# Point mutations in a minibinder against a Mycobacteriales polyketide cyclase/dehydrase

The target was a polyketide cyclase/dehydrase from Mycobacteriales.

Target sequence: MIMPNRFVISAQRVLAATLDEVWELTSDTGRYGDWVVSVREVTAHHGPATVGKSYRERVTSVGPLTSRAEWTVRTLEPKTLRIDSGVGLAPLRDVVNIFRFAPVGDATTSMTYEFHFTLGPAPLGALVHKILRSSMAAAFDESMRALETVILSERPTQQELREGNEVR

Starting binder sequence: SALEEEKKTFKTVRMAIVKFLKQNGVDAPEVDEDEDENPEKNMLILQALLGFIDDNEELLDDLEAHVQAKLEAAQ

Computed backbone of the complex, before any changes:
Amino acid sequence: MIMPNRFVISAQRVLAATLDEVWELTSDTGRYGDWVVSVREVTAHHGPATVGKSYRERVTSVGPLTSRAEWTVRTLEPKTLRIDSGVGLAPLRDVVNIFRFAPVGDATTSMTYEFHFTLGPAPLGALVHKILRSSMAAAFDESMRALETVILSERPTQQELREGNEVR
Amino acid sequence: SALEEEKKTFKTVRMAIVKFLKQNGVDAPEVDEDEDENPEKNMLILQALLGFIDDNEELLDDLEAHVQAKLEAAQ
């Protein structure tokens, strides 16, 4: 008899970006290839994250290996919580991504990036978790840093604001 | 001790994975039953497992049963 256990890999980062900025970009599932380190390409999506809608990704799993993941948005609490369920990441079962957000200051946001899975029997899941934990947590942190970079790079400069409709 | 039990359990699981892969015609790094933790080798074993199961998802239940049987035999 196989008894699966739940495992979690996560990272947390304070971003130099407003809650609105972070929420808006993370809601745009078609842009995950811009900032999520493991996502090589978003191959299908339905625009902004919407409960019950899915998006598909080609992702790096371990080393040069790639997988085709499909995520379905399950929970969407504006500017607070996003939960997506995933398939296509065998041998991992019951896969869930969670993004959590909280304002820290006027222009800073705390974000947590979580990945949940089961894999039985418990010692198999535990070994897989042990092997993956550090590298995946580092990738989540790098992804949040990339998210911050994208946000900052797309803000208008002071010169652009002063010049109005001119584009540089 | 609890640490020594955990190490034994992980060695059993690692060997079970390698045996499963070899039984299915997949090359995997060789491990000795008593070999201690080797992070680079462990990652290569996991890479081989993930690649195999991604291409053979119907065998996931077999993998889990194989590992369970090896754990029970080791008790």

All complexes were modeled, and all binding outcomes were predicted from them rather than measured.

## p.Asp54Asn

The calculation favored p.Asp54Asn, in binder helix 2, over the starting design. Aspartate had only grazed target Thr66, Ser67 and Gly88, whereas asparagine hydrogen-bonded to the backbone of target Ala90. An amide can donate a hydrogen bond, unlike a carboxylate, which probably explained the gain. This mutant became the working design.

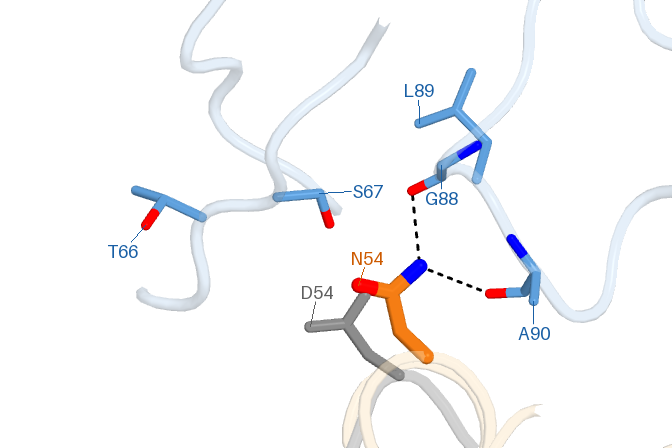
The p.Asp54Asn site, with the old side chain in gray, the new one in orange, and target Thr66, Ser67, Gly88 and Ala90 in blue. Each close-up shows one of several predicted models, with close polar atoms joined by dashes; the text follows the consensus of the predictions, so the two can differ.

## p.Glu64Gln

In helix 3, p.Glu64Gln was expected to give a much weaker binder and was dropped. Glutamate had formed a salt bridge with target Arg93 and touched Gly120; neutral glutamine lay against target Pro121 instead. The binder also shifted, rearranging its helix 1 contacts, so the lost bridge may not have been the whole cause.

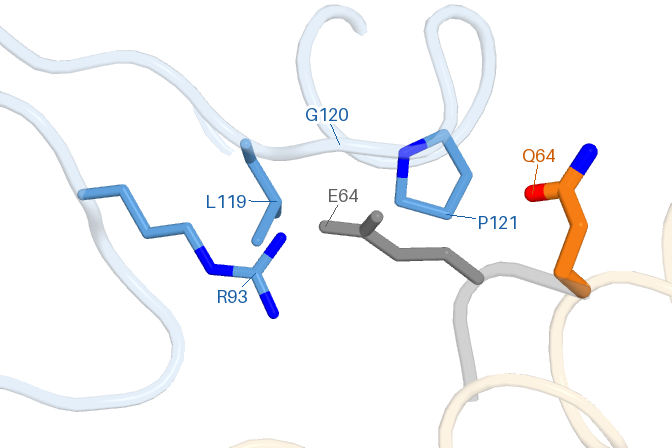
Binder p.Glu64Gln beside target Arg93, Gly120 and Pro121.

## p.Leu63Tyr

The neighboring mutation p.Leu63Tyr was strongly disfavored by the calculation, and leucine stayed. Both side chains touched target Leu124, but binder Ile17 lost that residue, and binder Phe10 lost target Ala126 and Lys130. The larger, more polar ring may have disturbed the seating of helix 1.

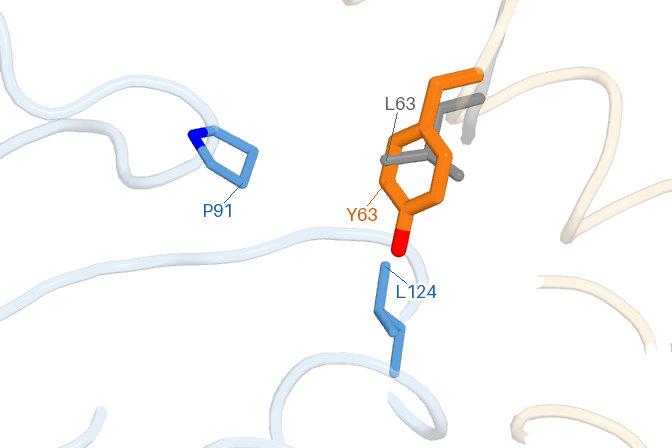
Binder p.Leu63Tyr with target Pro91 and Leu124.

## p.Leu60Ile

Predicted binding was about the same with p.Leu60Ile, in helix 3, which was not kept. Isoleucine retained target Pro91 and traded Arg93 for Ala90, while binder Leu63 also reached target Pro91. The altered branching apparently just redistributed the packing.

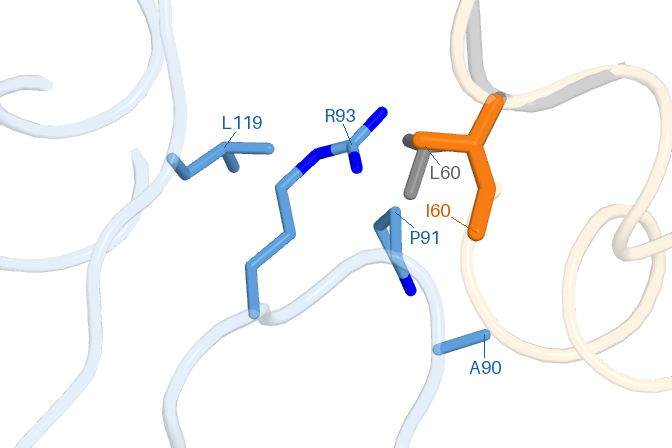
Binder p.Leu60Ile near target Ala90, Pro91 and Arg93.

## p.Ile53Phe

The helix 2 mutant p.Ile53Phe was expected to be a stronger binder and became the working design. Like isoleucine, phenylalanine rested on target Ala90 and Pro91, but its flat ring may have covered them better. Binder Leu49 gained contact with target Pro91, and binder Asn54 moved its backbone hydrogen bond from target Ala90 to Thr66.

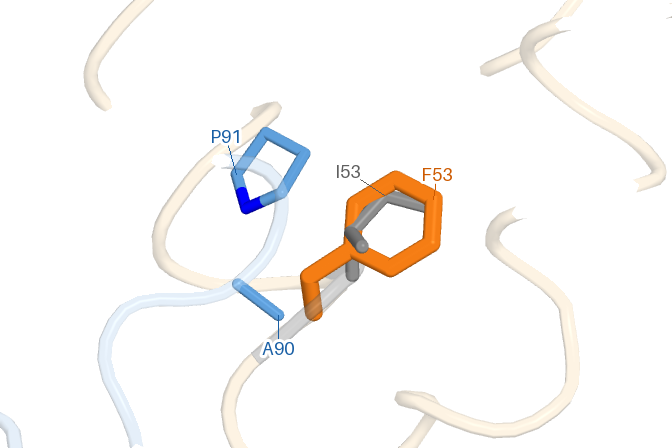
Binder p.Ile53Phe beside target Ala90 and Pro91.

## p.Gln68Glu

The calculation was indifferent to p.Gln68Glu, in helix 3, so glutamine remained. Both residues lay against target Pro121, which offered no partner for the added charge.

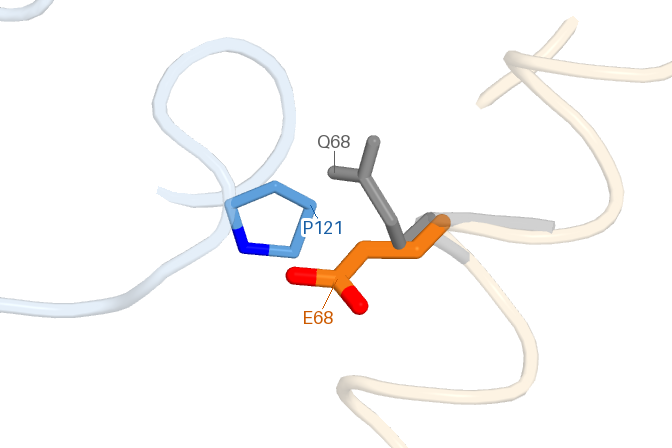
Binder p.Gln68Glu with target Pro121.

## p.Gln47Met

In helix 2, p.Gln47Met left expected binding essentially unchanged and was set aside. Methionine kept glutamine's contact with target Val62 and added Pro64 and Leu65, but this wider nonpolar contact brought no evident benefit.

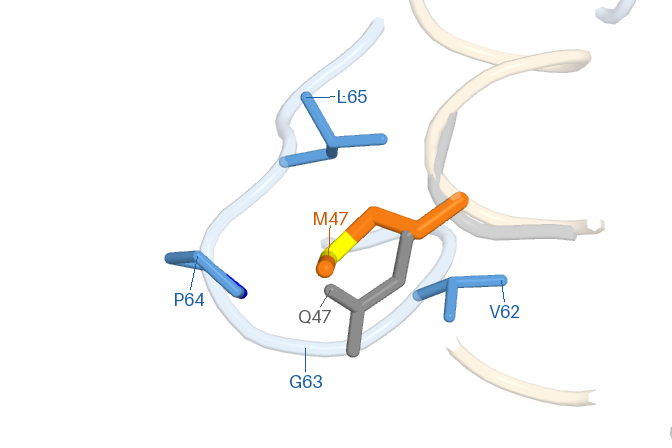
Binder p.Gln47Met near target Val62, Pro64 and Leu65.

## p.Thr9Val

The helix 1 mutation p.Thr9Val was neither favored nor disfavored, and threonine stayed. The similarly shaped side chains both touched target Pro123, suggesting that the hydroxyl mattered little.

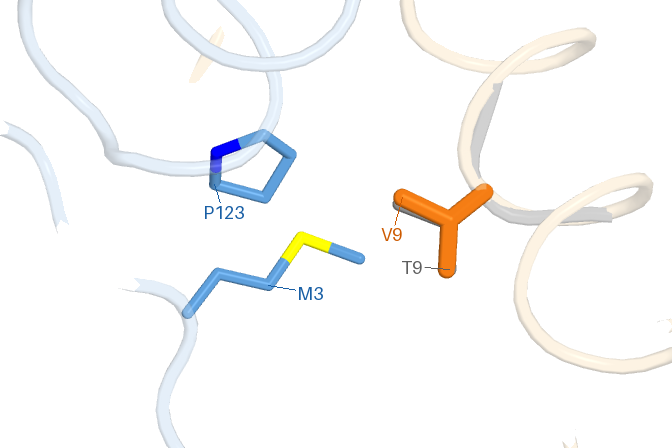
Binder p.Thr9Val with target Met3 and Pro123.

## p.Glu64Gln on the p.Ile53Phe + p.Asp54Asn background

Repeated on the current working design, p.Glu64Gln made little difference to predicted binding and was not adopted. Glutamine again lost the salt bridge to target Arg93, but this time kept its contact with Gly120. The earlier penalty therefore seemed to depend on the background or the accompanying shift of the binder.

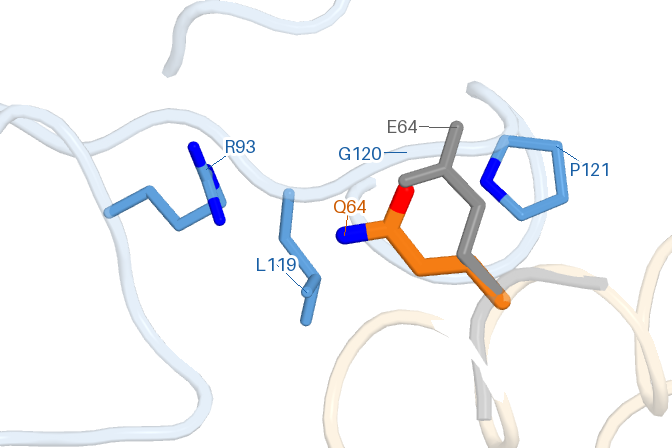
The repeated p.Glu64Gln beside target Arg93, Gly120 and Pro121.

## p.Arg14Trp

The helix 1 mutant p.Arg14Trp was expected to bind about as well as the working design and went no further. Arginine had only brushed target Leu127, while tryptophan packed against Leu127 and Ile131. Possibly offsetting this, binder Asn42 lost target Ile131 and binder Leu46 lost target Val128. The salt bridge to target Lys130 passed from binder Glu37 to Glu6.

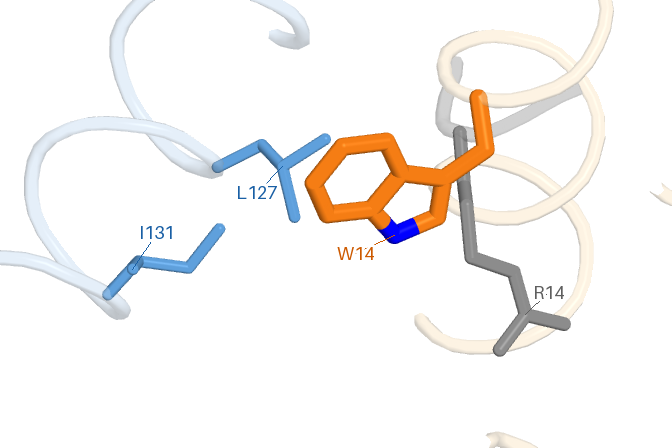
Binder p.Arg14Trp with target Leu127 and Ile131.

## p.Asn42Asp

The calculation showed no preference for p.Asn42Asp, in helix 2, and asparagine was retained. Aspartate, similar in size, preserved the contact with target Ile131 despite its charge, and binder Arg14 settled against target Leu127.

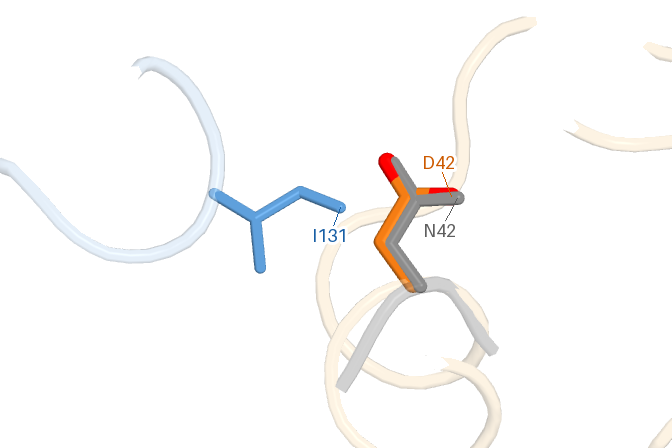
Binder p.Asn42Asp beside target Ile131.

## p.Glu57Leu

In the loop between helices 2 and 3, p.Glu57Leu had no clear predicted effect and was left out. Glutamate had rested on target Ala90, which leucine scarcely reached, so the added hydrophobicity apparently went unused. Elsewhere, binder Glu6 formed a salt bridge with target Lys130, and binder Gln47 met target Pro64.

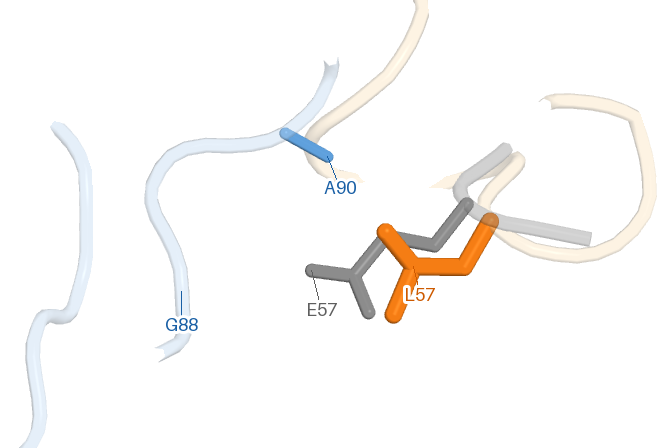
Binder p.Glu57Leu near target Gly88 and Ala90.

## p.Leu46Tyr

The helix 2 mutant p.Leu46Tyr was expected to be a comparable binder and was not carried forward. Tyrosine kept target Val62, Val128 and Leu132 and exchanged Ile131 for Pro91, which binder Leu49 no longer touched. This nonpolar patch seemed to accommodate the ring without rewarding it.

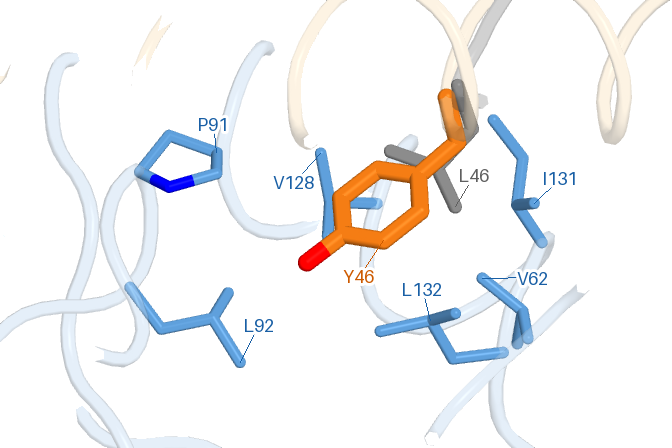
Binder p.Leu46Tyr among target Val62, Pro91, Val128, Ile131 and Leu132.

## p.Leu71Val

Late in helix 3, p.Leu71Val came out about even in the calculation, and leucine stayed. The shorter valine held target Pro123 but lost Pro121, suggesting that the latter contact was dispensable at this position.

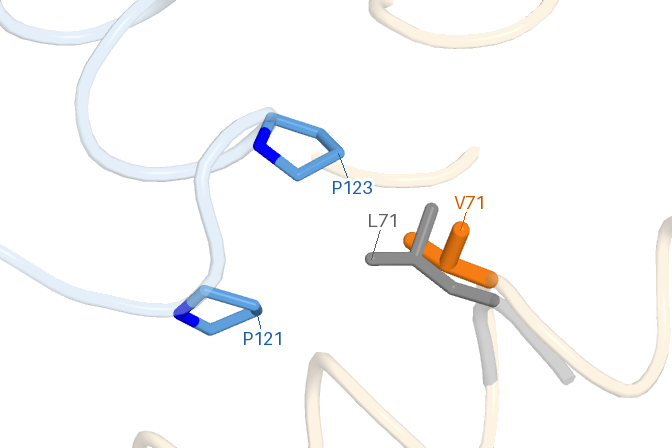
Binder p.Leu71Val with target Pro121 and Pro123.

## p.Gln47Glu

Expected binding hardly moved with p.Gln47Glu, which was not kept. Glutamate maintained the contact with target Val62 and added Pro64. With amide, thioether and acidic side chains faring alike, this helix 2 position appeared permissive.

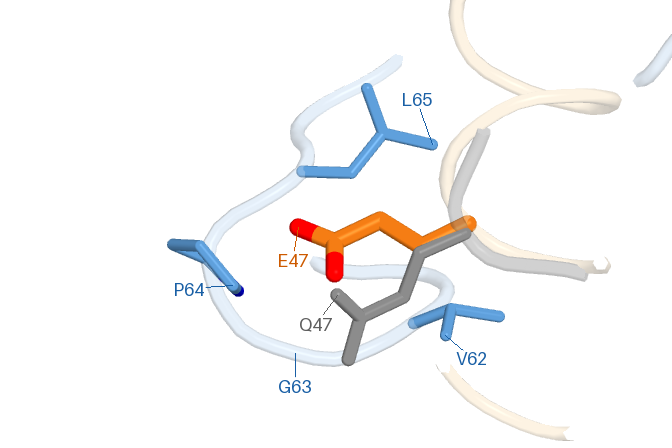
Binder p.Gln47Glu near target Val62 and Pro64.

## p.Leu50Phe

The helix 2 mutation p.Leu50Phe was favored by the calculation and joined the working design. Leucine had touched target Val62 and Pro91; phenylalanine kept both and reached Leu92 and Val128, probably filling this hydrophobic space more fully. Binder Met43 and Gln47 both left target Val62, gaining target Leu132 and Pro64, respectively.

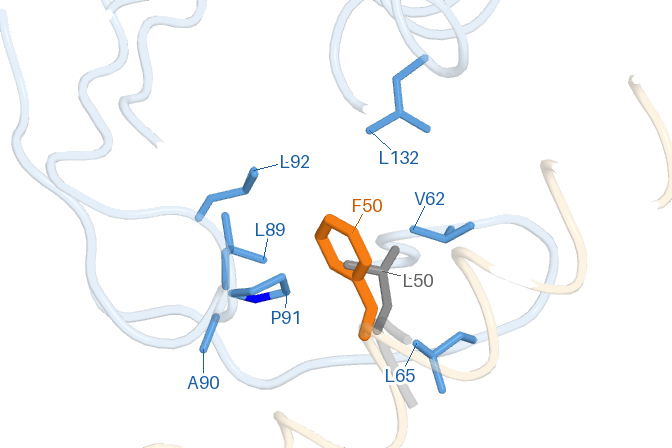
Binder p.Leu50Phe among target Val62, Pro91 and Leu92.

## p.Glu64Asp

In helix 3, p.Glu64Asp was expected to give neither a stronger nor a weaker binder, so glutamate remained. Aspartate still touched target Gly120 and Pro121 but lost the salt bridge to Arg93, presumably being too short. Binder Phe50 also lost target Val128. Once more, the bridge seemed dispensable in a design carrying Phe53.

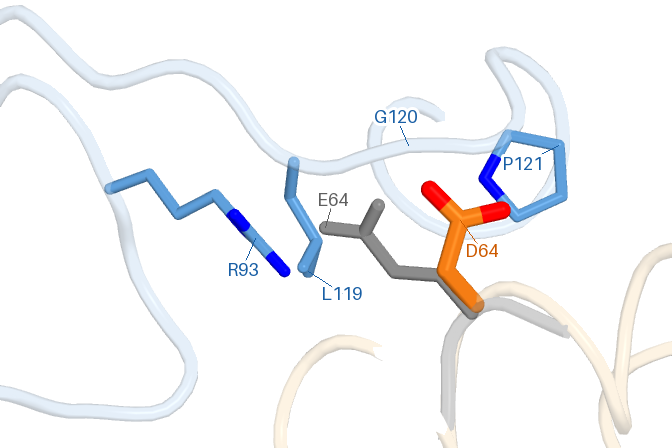
Binder p.Glu64Asp beside target Arg93, Gly120 and Pro121.

## p.Glu37Tyr

The calculation put p.Glu37Tyr, in the loop before helix 2, roughly level with the working design, and it was not adopted. Tyrosine replaced the salt bridge to target Lys130 with packing against Lys130 and Ile131, while binder Met43 regained target Val62. The new packing may have compensated for the lost charge pair.

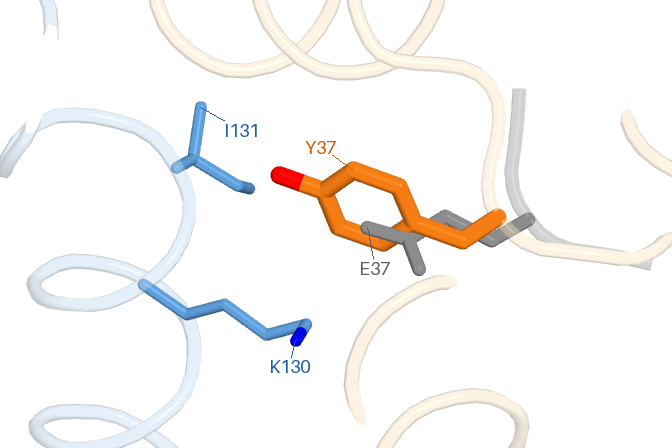
Binder p.Glu37Tyr with target Lys130 and Ile131.

## p.Leu50Phe + p.Ile53Phe + p.Asp54Asn

The best design overall carried p.Leu50Phe + p.Ile53Phe + p.Asp54Asn, all in helix 2. It was expected to be a much stronger binder than the starting design, and its interface was modeled with confidence.

Final binder sequence: SALEEEKKTFKTVRMAIVKFLKQNGVDAPEVDEDEDENPEKNMLILQALFGFFNDNEELLDDLEAHVQAKLEAAQ

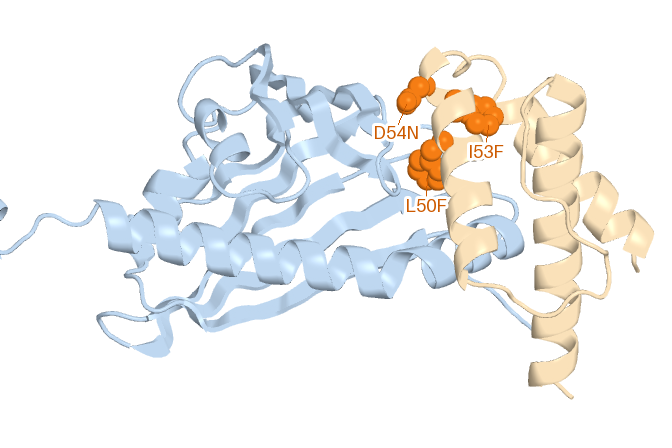
The final complex, with the target in pale blue, the binder in pale orange, and the side chains of p.Leu50Phe + p.Ile53Phe + p.Asp54Asn as orange spheres.

## What the predictions favored

The predictions favored aromatic side chains around target Pro91: binder Phe53 over target Ala90 and Pro91, and binder Phe50 extending to target Val62, Leu92 and Val128. At binder position 54 they preferred a neutral amide to an acid, with the final asparagine hydrogen-bonding to target Ser67 and the Thr66 backbone.

Nonpolar binder residues supplied much of the remaining interface. Phe10, Val13, Ile17, Met43, Leu46 and Leu63 covered the target helix from Pro123 to Leu132. Binder Glu37 paired with target Lys130, and binder Asp61 and Glu64 with target Arg93. Extra hydrophobicity at binder positions 9, 14, 47 and 57, or negative charge at 42, 47 and 68, brought no predicted advantage.

The calculation argued against tyrosine in place of binder Leu63. Glutamate was the safest choice at binder position 64, where glutamine was strongly disfavored in one background, although later designs tolerated losing the salt bridge.